Target, the DUF7716 domain-containing protein from Pseudomonas xanthosomatis: MPEFTRISLREALTNVETLDGDHSLYLPQNIALWTAHCLAIVEDPDAFEDYDAWDNPCEMAAIGYRYVLQCDDLISISEHLRETHPAPTYEQLFEAFIFYFENDAFI

Starting nanobody, numbered sequentially along its chain: QVQLVESGGGLVQPGGSLRLSCAASRSIASMRMVGWYRQAPGKERESVASHLRTGYIRYADSVKGRFTISRDNAKNTVYLQMNSLKPEDTAVYYCTTRAPRSPRRSWGQGTQVTVSS

The predicted pose of the binder on its target:
């Protein structure tokens, strides 16, 4: 079984500076499961060779996960939010993250 | 798949300038991100500059104030203006794009930049 780096969604969004910006974030396919304690997978996209019709790595699809965003996107979301909220709460970071994921735009 | 072709590399003295161009075979206006990476011999590829579709631009700390990324959506071209070049900037520079909703990136073949007296 391949070993993937797992961190909570809270940890990923609040500690974006610890992430490699070239890595990709993966979460369960069902968005209702994207809670603060949900385990995100962070992995180099170049570690994967096979992709499904939705450009999700087959290894992620096999465990019920999907590609969400690059870590560089997460860093950028945090930097943009901090222009108006220098000490954002997790809830504010999560709202900005979901907005970006759904709209391809900063909140 | 988008095809990316870089140009504008070369040999330049320290303190000099170069402008890199990246011609894309498809529209870059719809790409989530366009960017420049570089790889020096024996080192890992590193991000230099990225330009999100939202207009947000990020630079590596080592190049801030010296390099400027820009895009011309009408010409499907991404640029990197490199000023005040240093020997540490010597690397192969790669253009990259990333489509919406995909972790997969397209890469150009690279263009060599050498900063040496």
């Amino acid at each position: 079984m391949p070993e993937f780096t797992r961190i909570s969604l809270r940890e990923a969004l609040t500690n974006v500076e610890t992430l490699d910006g070239d890595h990709s974030l993966y979460l369960p396919q069902n968005i209702a499961l994207w809670t603060a304690h949900c385990l995100a997978i962070v992995e180099d996209p170049d570690a994967f060779e096979d992709y499904d019709a939705w450009d999700n790595p087959c290894e992620m699809a096999a465990i019920g996960y999907r590609y969400v965003l690059q870590c560089d996107d997460l860093i950028s979301i945090s930097e943009h939010l901090r222009e108006t909220h220098p000490a954002p709460t997790y809830e504010q970071l999560f709202e900005a993250f979901i907005f970006y994921f759904e709209n391809d735009a900063f909140i | 798949q988008v095809q990316l072709v870089e140009s504008g590399g070369g040999l330049v003295q320290p303190g000099g300038s170069l402008r890199l161009s990246c011609a894309a075979s498809r529209s870059i206006a719809s790409m989530r991100m366009v960017g420049w990476y570089r790889q020096a011999p024996g080192k890992e590829r590193e991000s230099v500059a990225s330009h999100l579709r939202t207009g947000y631009i990020r630079y590596a700390d080592s190049v801030k104030g010296r390099f400027t990324i820009s895009r011309d959506n009408a010409k499907n071209t991404v640029y990197l203006q490199m000023n005040s070049l240093k020997p540490e900037d010597t690397a192969v520079y790669y253009c990259t794009t990333r489509a919406p909703r995909s972790p997969r990136r397209s890469w150009g073949q690279g263009t060599q930049v050498t900063v040496s007296s």

All structures and binding changes here were computed, and none was measured.

## Mutant 1

M33Q+R105L was set against the starting design, and its predicted binding was superior. In CDR1, Met33 had made no steady contact, whereas Gln33 grazed target Gln70 and Asp72. In CDR3, Leu105 gave up Arg105's salt bridge to target Asp22. Binder Arg58 took over that aspartate and Ser50 gained a hydrogen bond to target Asp72, although binder Tyr56 and Arg98 lost polar links to target Glu79 and Asp73, respectively. The benefit may have come from this rearrangement. The mutant became the template.

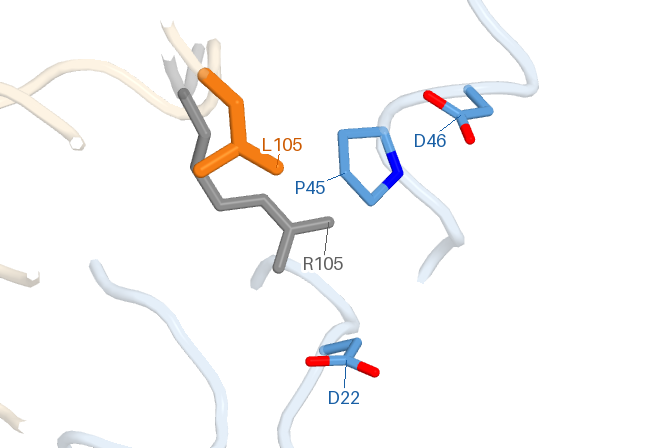
R105L near target Asp22, Pro45 and Asp46, with the old side chain gray, the new one orange and target residues blue. The close-ups each come from a single predicted structure, whose polar contacts are dashed; the description keeps to bonds found in a majority of the models.

## Mutant 2

Q33Y+Y56N+P103I severely compromised predicted affinity. In the template, Gln33 touched the target only lightly, but CDR2's Tyr56 rested on target Ser76 and Glu79, and CDR3's Pro103 on target Tyr67. The mutant could not be placed with confidence, so its contacts were unknown. Losing a broad ring and a loop-stiffening proline may have contributed. The template was kept.

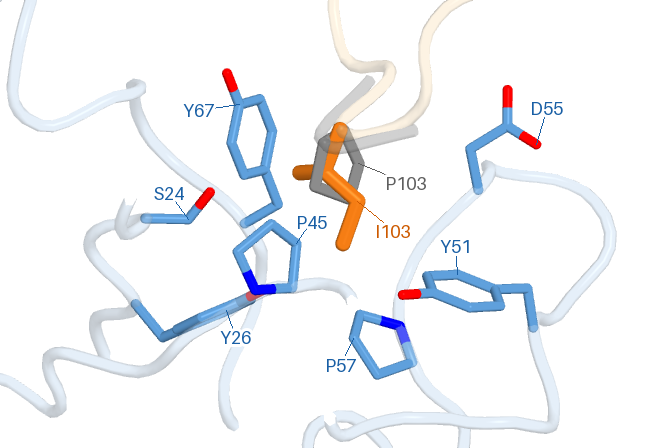
P103I amid target Tyr26, Pro57 and Tyr67.

## Mutant 3

With R32K+S102G+R104T, the nanobody was predicted to bind far more loosely, and the mutant was dropped. CDR1's Arg32 had formed salt bridges with target Asp73 and Asp104; Lys32 kept only the former and leaned on target Tyr100. In CDR3, Gly102 lost serine's hydrogen bond to target Asp55, and Thr104 replaced arginine's salt bridge there with neutral hydrogen bonding. A weaker hold on these acids could explain the loss, despite polar contacts regained elsewhere.

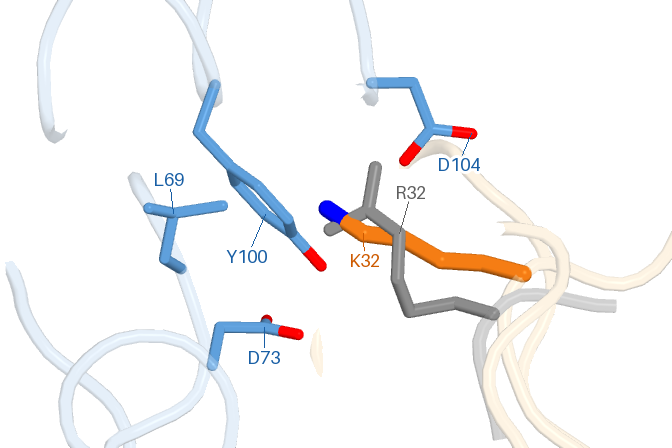
R32K beside target Asp73, Tyr100 and Asp104.

## Mutant 4

L52Y+T54S gave a much worse predicted binder. In the template's CDR2, Leu52 skimmed target Asp72, Asp73 and Ser76, while Thr54 sat against target Tyr100 and Phe106. The substitutions added an aromatic ring and removed a methyl group, but no reliable complex emerged to show the effect of either. The template stood.

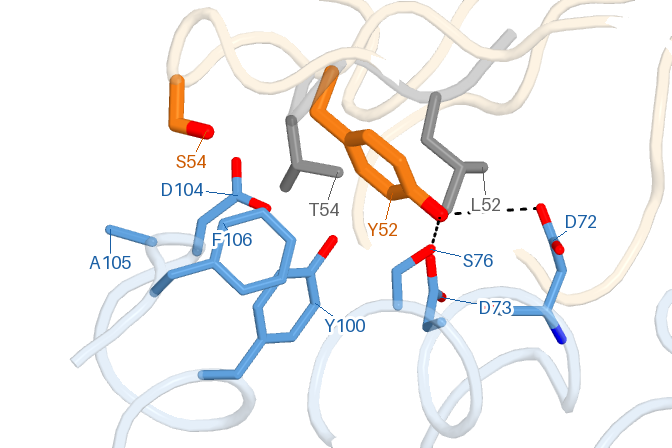
L52Y+T54S near target Asp72, Ser76, Tyr100 and Phe106.

## Mutant 5

The computed effect of L52I+R53Y+S102G+P103L on complex formation was a large loss. Binder Leu52 and Arg53 had made only marginal contacts, while Ser102 hydrogen-bonded to target Asp55 and Pro103 lay on target Tyr67. Adding glycine and removing proline could have loosened CDR3, though the uncertain placement left this unconfirmed. Nothing was carried forward.

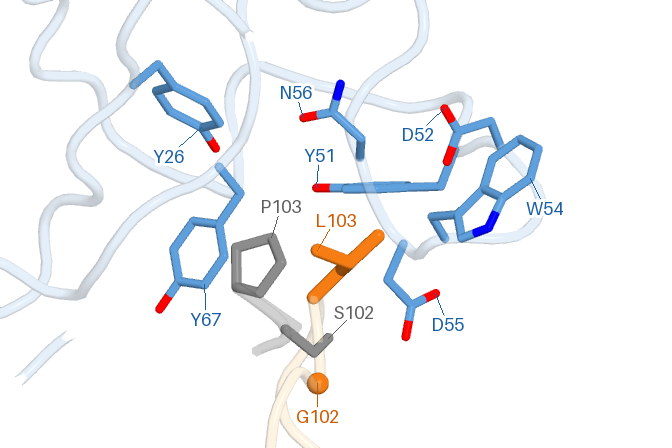
P103L+S102G laid onto the template's pose, near target Tyr51, Asp55 and Tyr67.

## Mutant 6

Against the template, R32L+P103I was far inferior in modelled binding and was discarded. Leucine could offer neither charge nor side-chain hydrogen bonds to target Asp73 and Asp104, Arg32's partners. Isoleucine again displaced the proline at target Tyr67. With no dependable structure, the two effects could not be separated.

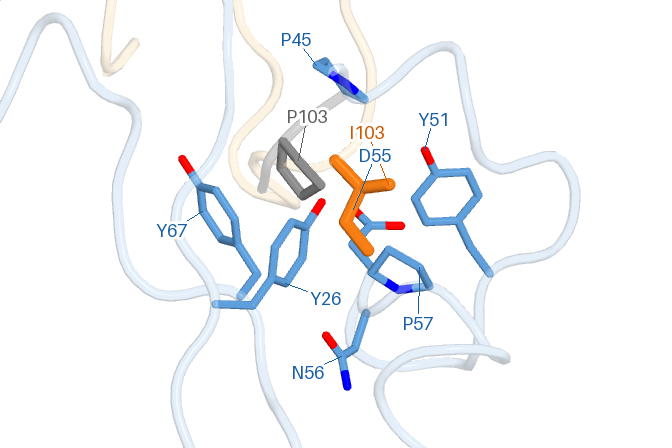
P103I laid onto the template's pose, near target Tyr26, Pro57 and Tyr67.

## Mutant 7

L52F+T54D+R58N+L105R sharply reduced predicted affinity, leaving the template in place. No credible binding position was found. In CDR2, Phe52 enlarged a lightly engaged side chain, Asp54 put a negative charge where threonine had met aromatic rings, and Asn58 removed the charge paired with target Asp22 and Asp72. That shift plausibly suited an acidic surface poorly, and restoring binder Arg105 did not compensate.

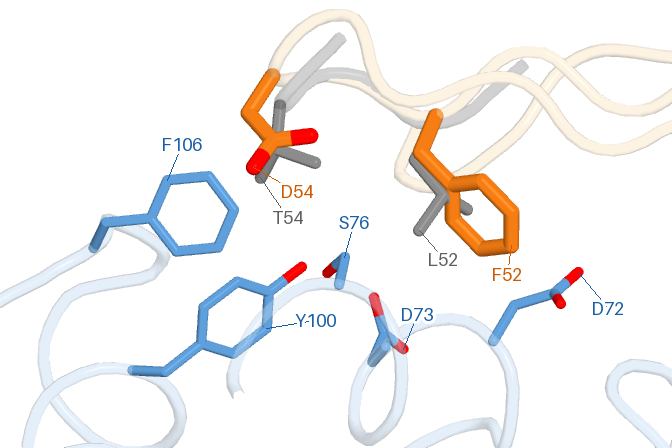
L52F+T54D laid onto the template's pose, near target Asp72, Tyr100 and Phe106.

## Mutant 8

Carrying L52W+P103V, the nanobody was expected to bind much more weakly, so neither substitution was kept. Bulky tryptophan replaced a leucine that had just reached target Asp72, Asp73 and Ser76. Valine kept position 103 hydrophobic, as in the contact with target Tyr67, but lacked proline's backbone constraint. The model was too uncertain to say which mattered.

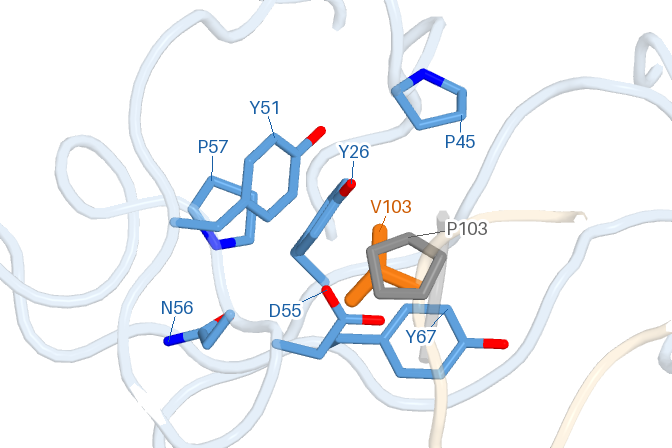
P103V among target Tyr26, Pro57 and Tyr67.

## Mutant 9

S50G+R58Y+S102L yielded a far poorer predicted binder and was set aside. Each original residue had engaged a target aspartate: Ser50 with Asp72, Arg58 with Asp22 and Asp72, and Ser102 with Asp55. Stripping the hydroxyls and positive charge probably left these acids short of partners, although no trustworthy complex was available to inspect.

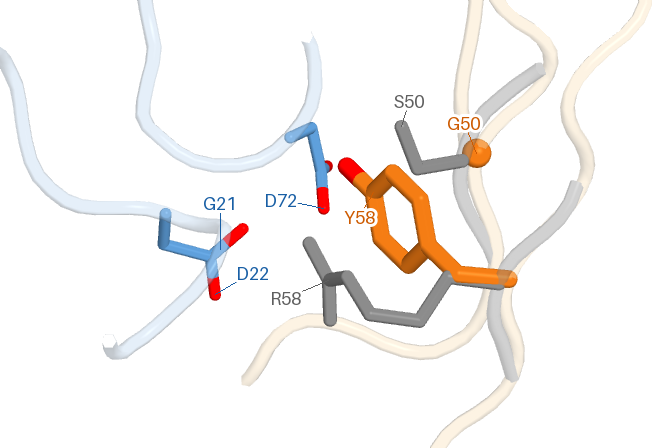
R58Y+S50G laid onto the template's pose, near target Gly21, Asp22 and Asp72.

## Mutant 10

For Q33K+L52F+R58K, the predicted change in binding was a steep drop. Binder Gln33 and Leu52 had only brushed the region around target Asp72, whereas Arg58 bridged it and target Asp22. Lysine preserved the charge but not arginine's broad hydrogen-bonding group. The mutant had no settled position, and added positive charge was evidently not enough. The template was unchanged.

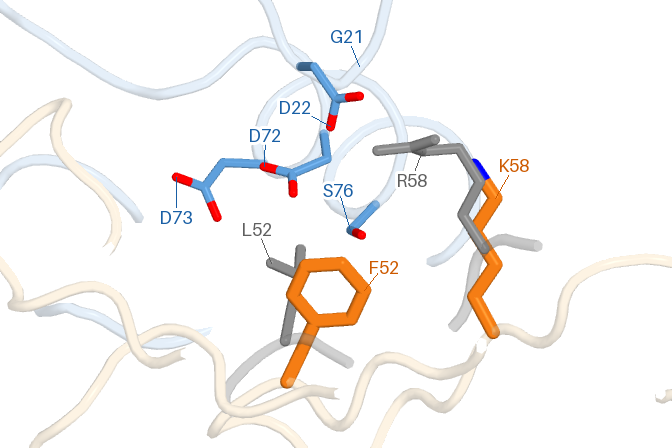
R58K+L52F near target Asp22, Asp72 and Asp73.

## Mutant 11

Compared with the template, L52F+Y56F+S102P+P103T showed far inferior predicted binding and was not retained. Phe52 added bulk near target Asp72, and Phe56 kept the ring that had rested on target Ser76 and Glu79. Moving proline one place earlier removed the hydroxyl bonded to target Asp55 and may have reshaped CDR3, but the complex was too doubtful to tell.

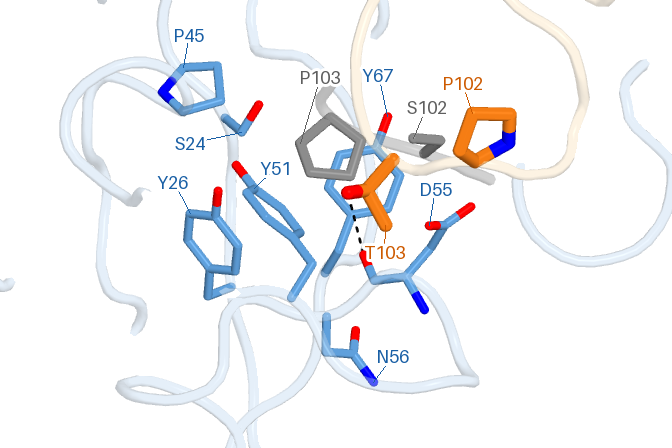
P103T+S102P near target Tyr51, Asp55 and Tyr67.

## Mutant 12

L52I+R53L+Y56A+R58Q greatly weakened computed affinity, and the template stayed. Besides altering the light contact at binder position 52, it removed CDR2's positive charges and the ring lying on target Ser76 and Glu79. No convincing arrangement was obtained; the loop may have had too little left to offer the acidic surface.

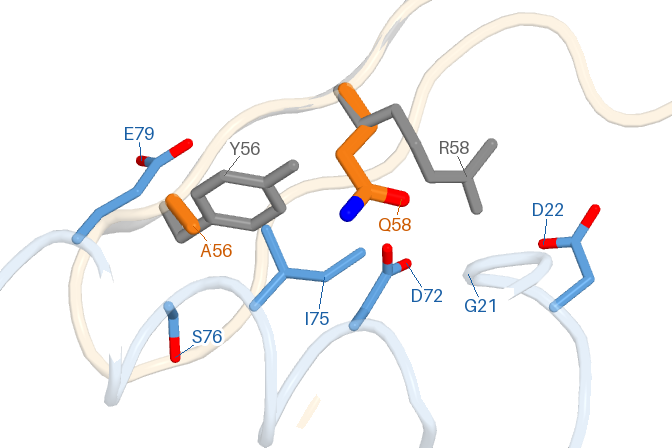
R58Q+Y56A laid onto the template's pose, near target Asp22, Asp72, Ser76 and Glu79.

## Mutant 13

With R32Q+L52Y+Y56H+R98K, the nanobody was predicted to bind more tightly, and this became the template. The binder shifted on the target. Where Leu52 had hardly made contact, Tyr52 nestled against target Gly21, Asp22, Gln70 and Asp72, hydrogen-bonding to Asp22's backbone and side chain. His56 hydrogen-bonded to target Asp72 and Glu79, where Tyr56 had only packed. Gln32 traded arginine's salt bridges for hydrogen bonds to target Gln70 and Asp73. CDR3's Lys98 left arginine's place at target Gln70 for the Asp22 backbone and Pro45.

Binder Thr54 moved off target Tyr100 and Phe106, and framework Tyr37 engaged target Asp44 and Asp46. Since L52Y had also appeared in mutant 4, its value probably depended on its companions and the shifted position.

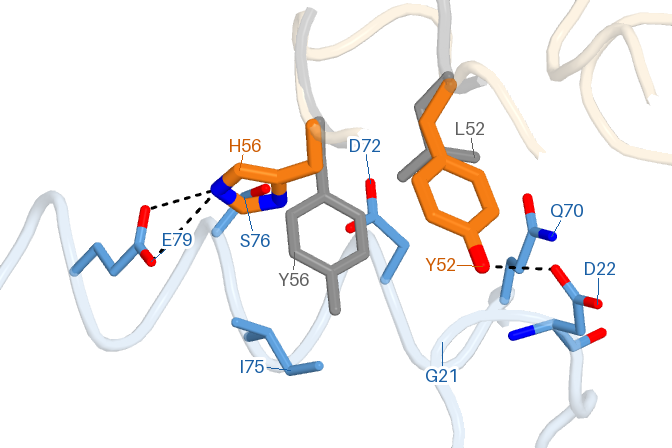
Y56H+L52Y with the old binder laid onto the new pose, near target Asp22, Gln70, Asp72 and Glu79.

## Mutant 14

T54L+R58Q+L105I made a much worse predicted binder and was rejected. In the new template, Thr54 hydrogen-bonded to target Asp72, Arg58 formed salt bridges with target Asp20 and Asp22, and Leu105 lay against target Pro45 and Asp46. Losing the hydroxyl and charge seemed likelier to matter than the conservative isoleucine, though the mutant could not be positioned reliably.

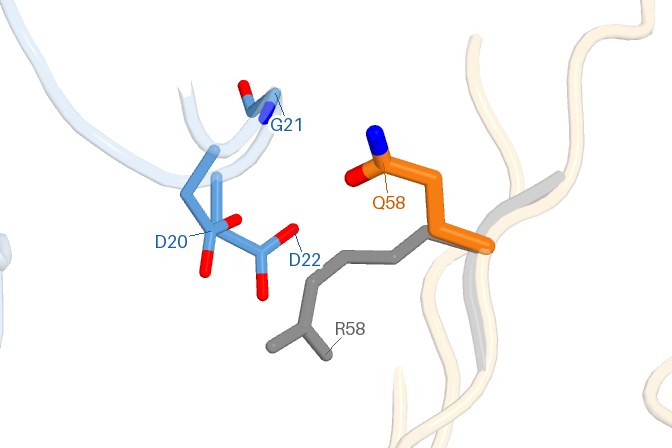
R58Q laid onto the template's pose, near target Asp20, Gly21 and Asp22.

## Mutant 15

The modelled consequence of Y52P+R101K+L105F was a large loss of binding, so the template was retained. Pro52 only grazed target Asp72, forfeiting tyrosine's packing and hydrogen bonds. CDR3's Lys101 kept arginine's salt bridge to target Asp104 but lost its hydrogen bond to the target Phe101 backbone. Phe105 touched target Pro45 but no longer Asp46. Other hydrogen bonds rearranged, yet the vacated tyrosine site looked like the main cost.

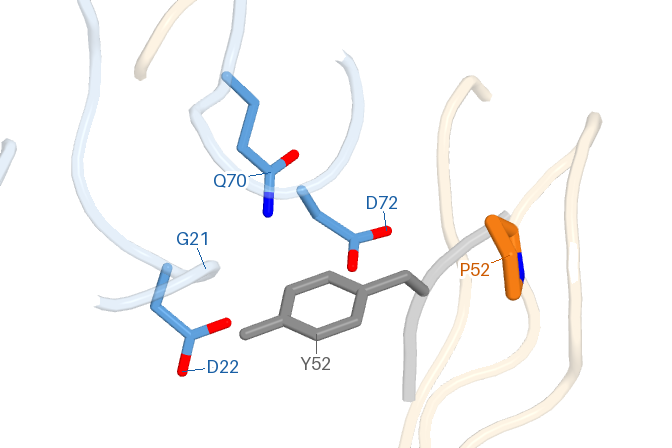
Y52P near target Gly21, Asp22, Gln70 and Asp72.

## Mutant 16

Set against the template, Q33T+T54S+A99E was superior in predicted binding and replaced it. Thr33 preserved glutamine's hydrogen bond to target Gln70, and Ser54 preserved threonine's to target Asp72. CDR3's Glu99, like alanine, made no steady contact. Binder Lys98 switched from the target Asp22 backbone to Ser24. These small differences did not clearly explain the gain.

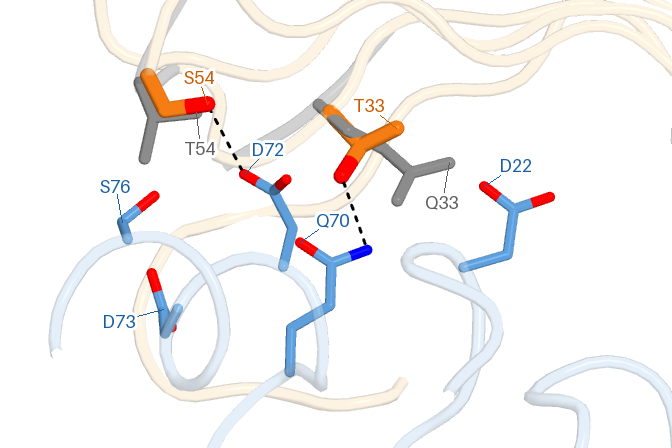
T54S+Q33T near target Gln70, Asp72 and Asp73.

## Mutant 17

Y52L+L105W heavily compromised predicted affinity and was not adopted. Leu52 lacked the ring and hydroxyl that had engaged target Gly21, Asp22, Gln70 and Asp72, while Trp105 put a much larger group where leucine had met target Pro45 and Asp46. No well-supported complex resulted. As in mutant 15, both positions changed together, so Tyr52's importance remained an inference.

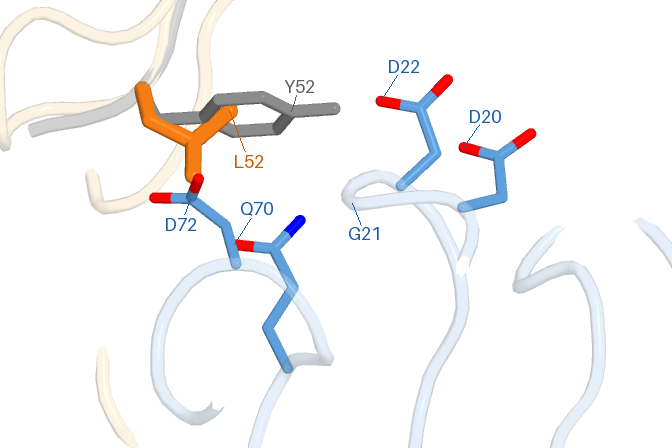
Y52L laid onto the template's pose, near target Asp22, Gln70 and Asp72.

## Final design and target preferences

Mutant 16 was the best overall, with a confidently modelled interface and far better predicted binding than the start. It carried R32Q+M33T+L52Y+T54S+Y56H+R98K+A99E+R105L.

Final sequence: QVQLVESGGGLVQPGGSLRLSCAASRSIASMQTVGWYRQAPGKERESVASHYRSGHIRYADSVKGRFTISRDNAKNTVYLQMNSLKPEDTAVYYCTTKEPRSPRLSWGQGTQVTVSS

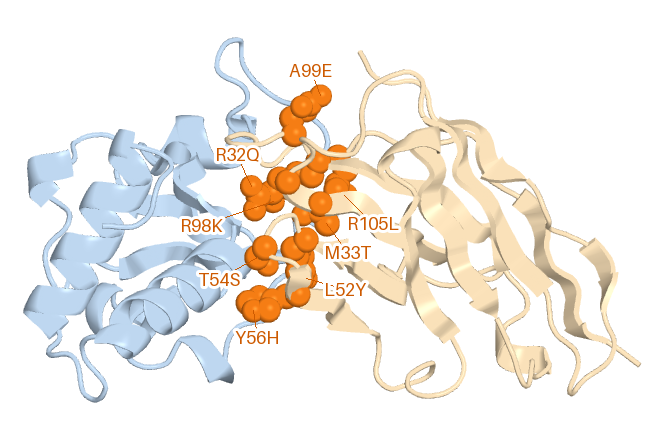
The final complex, with the target pale blue, the binder pale orange and side chains that differ from the start as orange spheres.

The predictions favored hydrogen-bond donors and well-placed positive charges against this acidic surface, although no substitution was tested alone. In CDR2, they favored Tyr52 between target Asp22 and Gln70, a small hydroxyl residue at 54 for target Asp72, His56 for target Asp72 and Glu79, and Arg58 for target Asp20 and Asp22. In CDR1, neutral polar residues at 32 and 33 suited target Gln70 and Asp73.

In CDR3, the favored design had Lys98 at target Ser24, Ser102 and Arg104 at target Asp55, Pro103 on target Pro57 and Tyr67, and Leu105 on target Pro45 and Asp46. Binder Arg53 and Arg101 paired with target Asp104, while framework Tyr37, Arg45 and Trp107 surrounded target Asp46.

The predictions argued against replacing binder Arg58, Ser102 or Pro103, since every mutant that did so fared far worse. Once the binder had shifted, they also disfavored combinations that removed Tyr52 and enlarged Leu105. Arginine was not needed everywhere, as improved mutants gave it up at 32, 98 and 105. Context mattered too: L52Y and T54S fared poorly as a pair on an earlier template, yet both belonged to the best predicted design.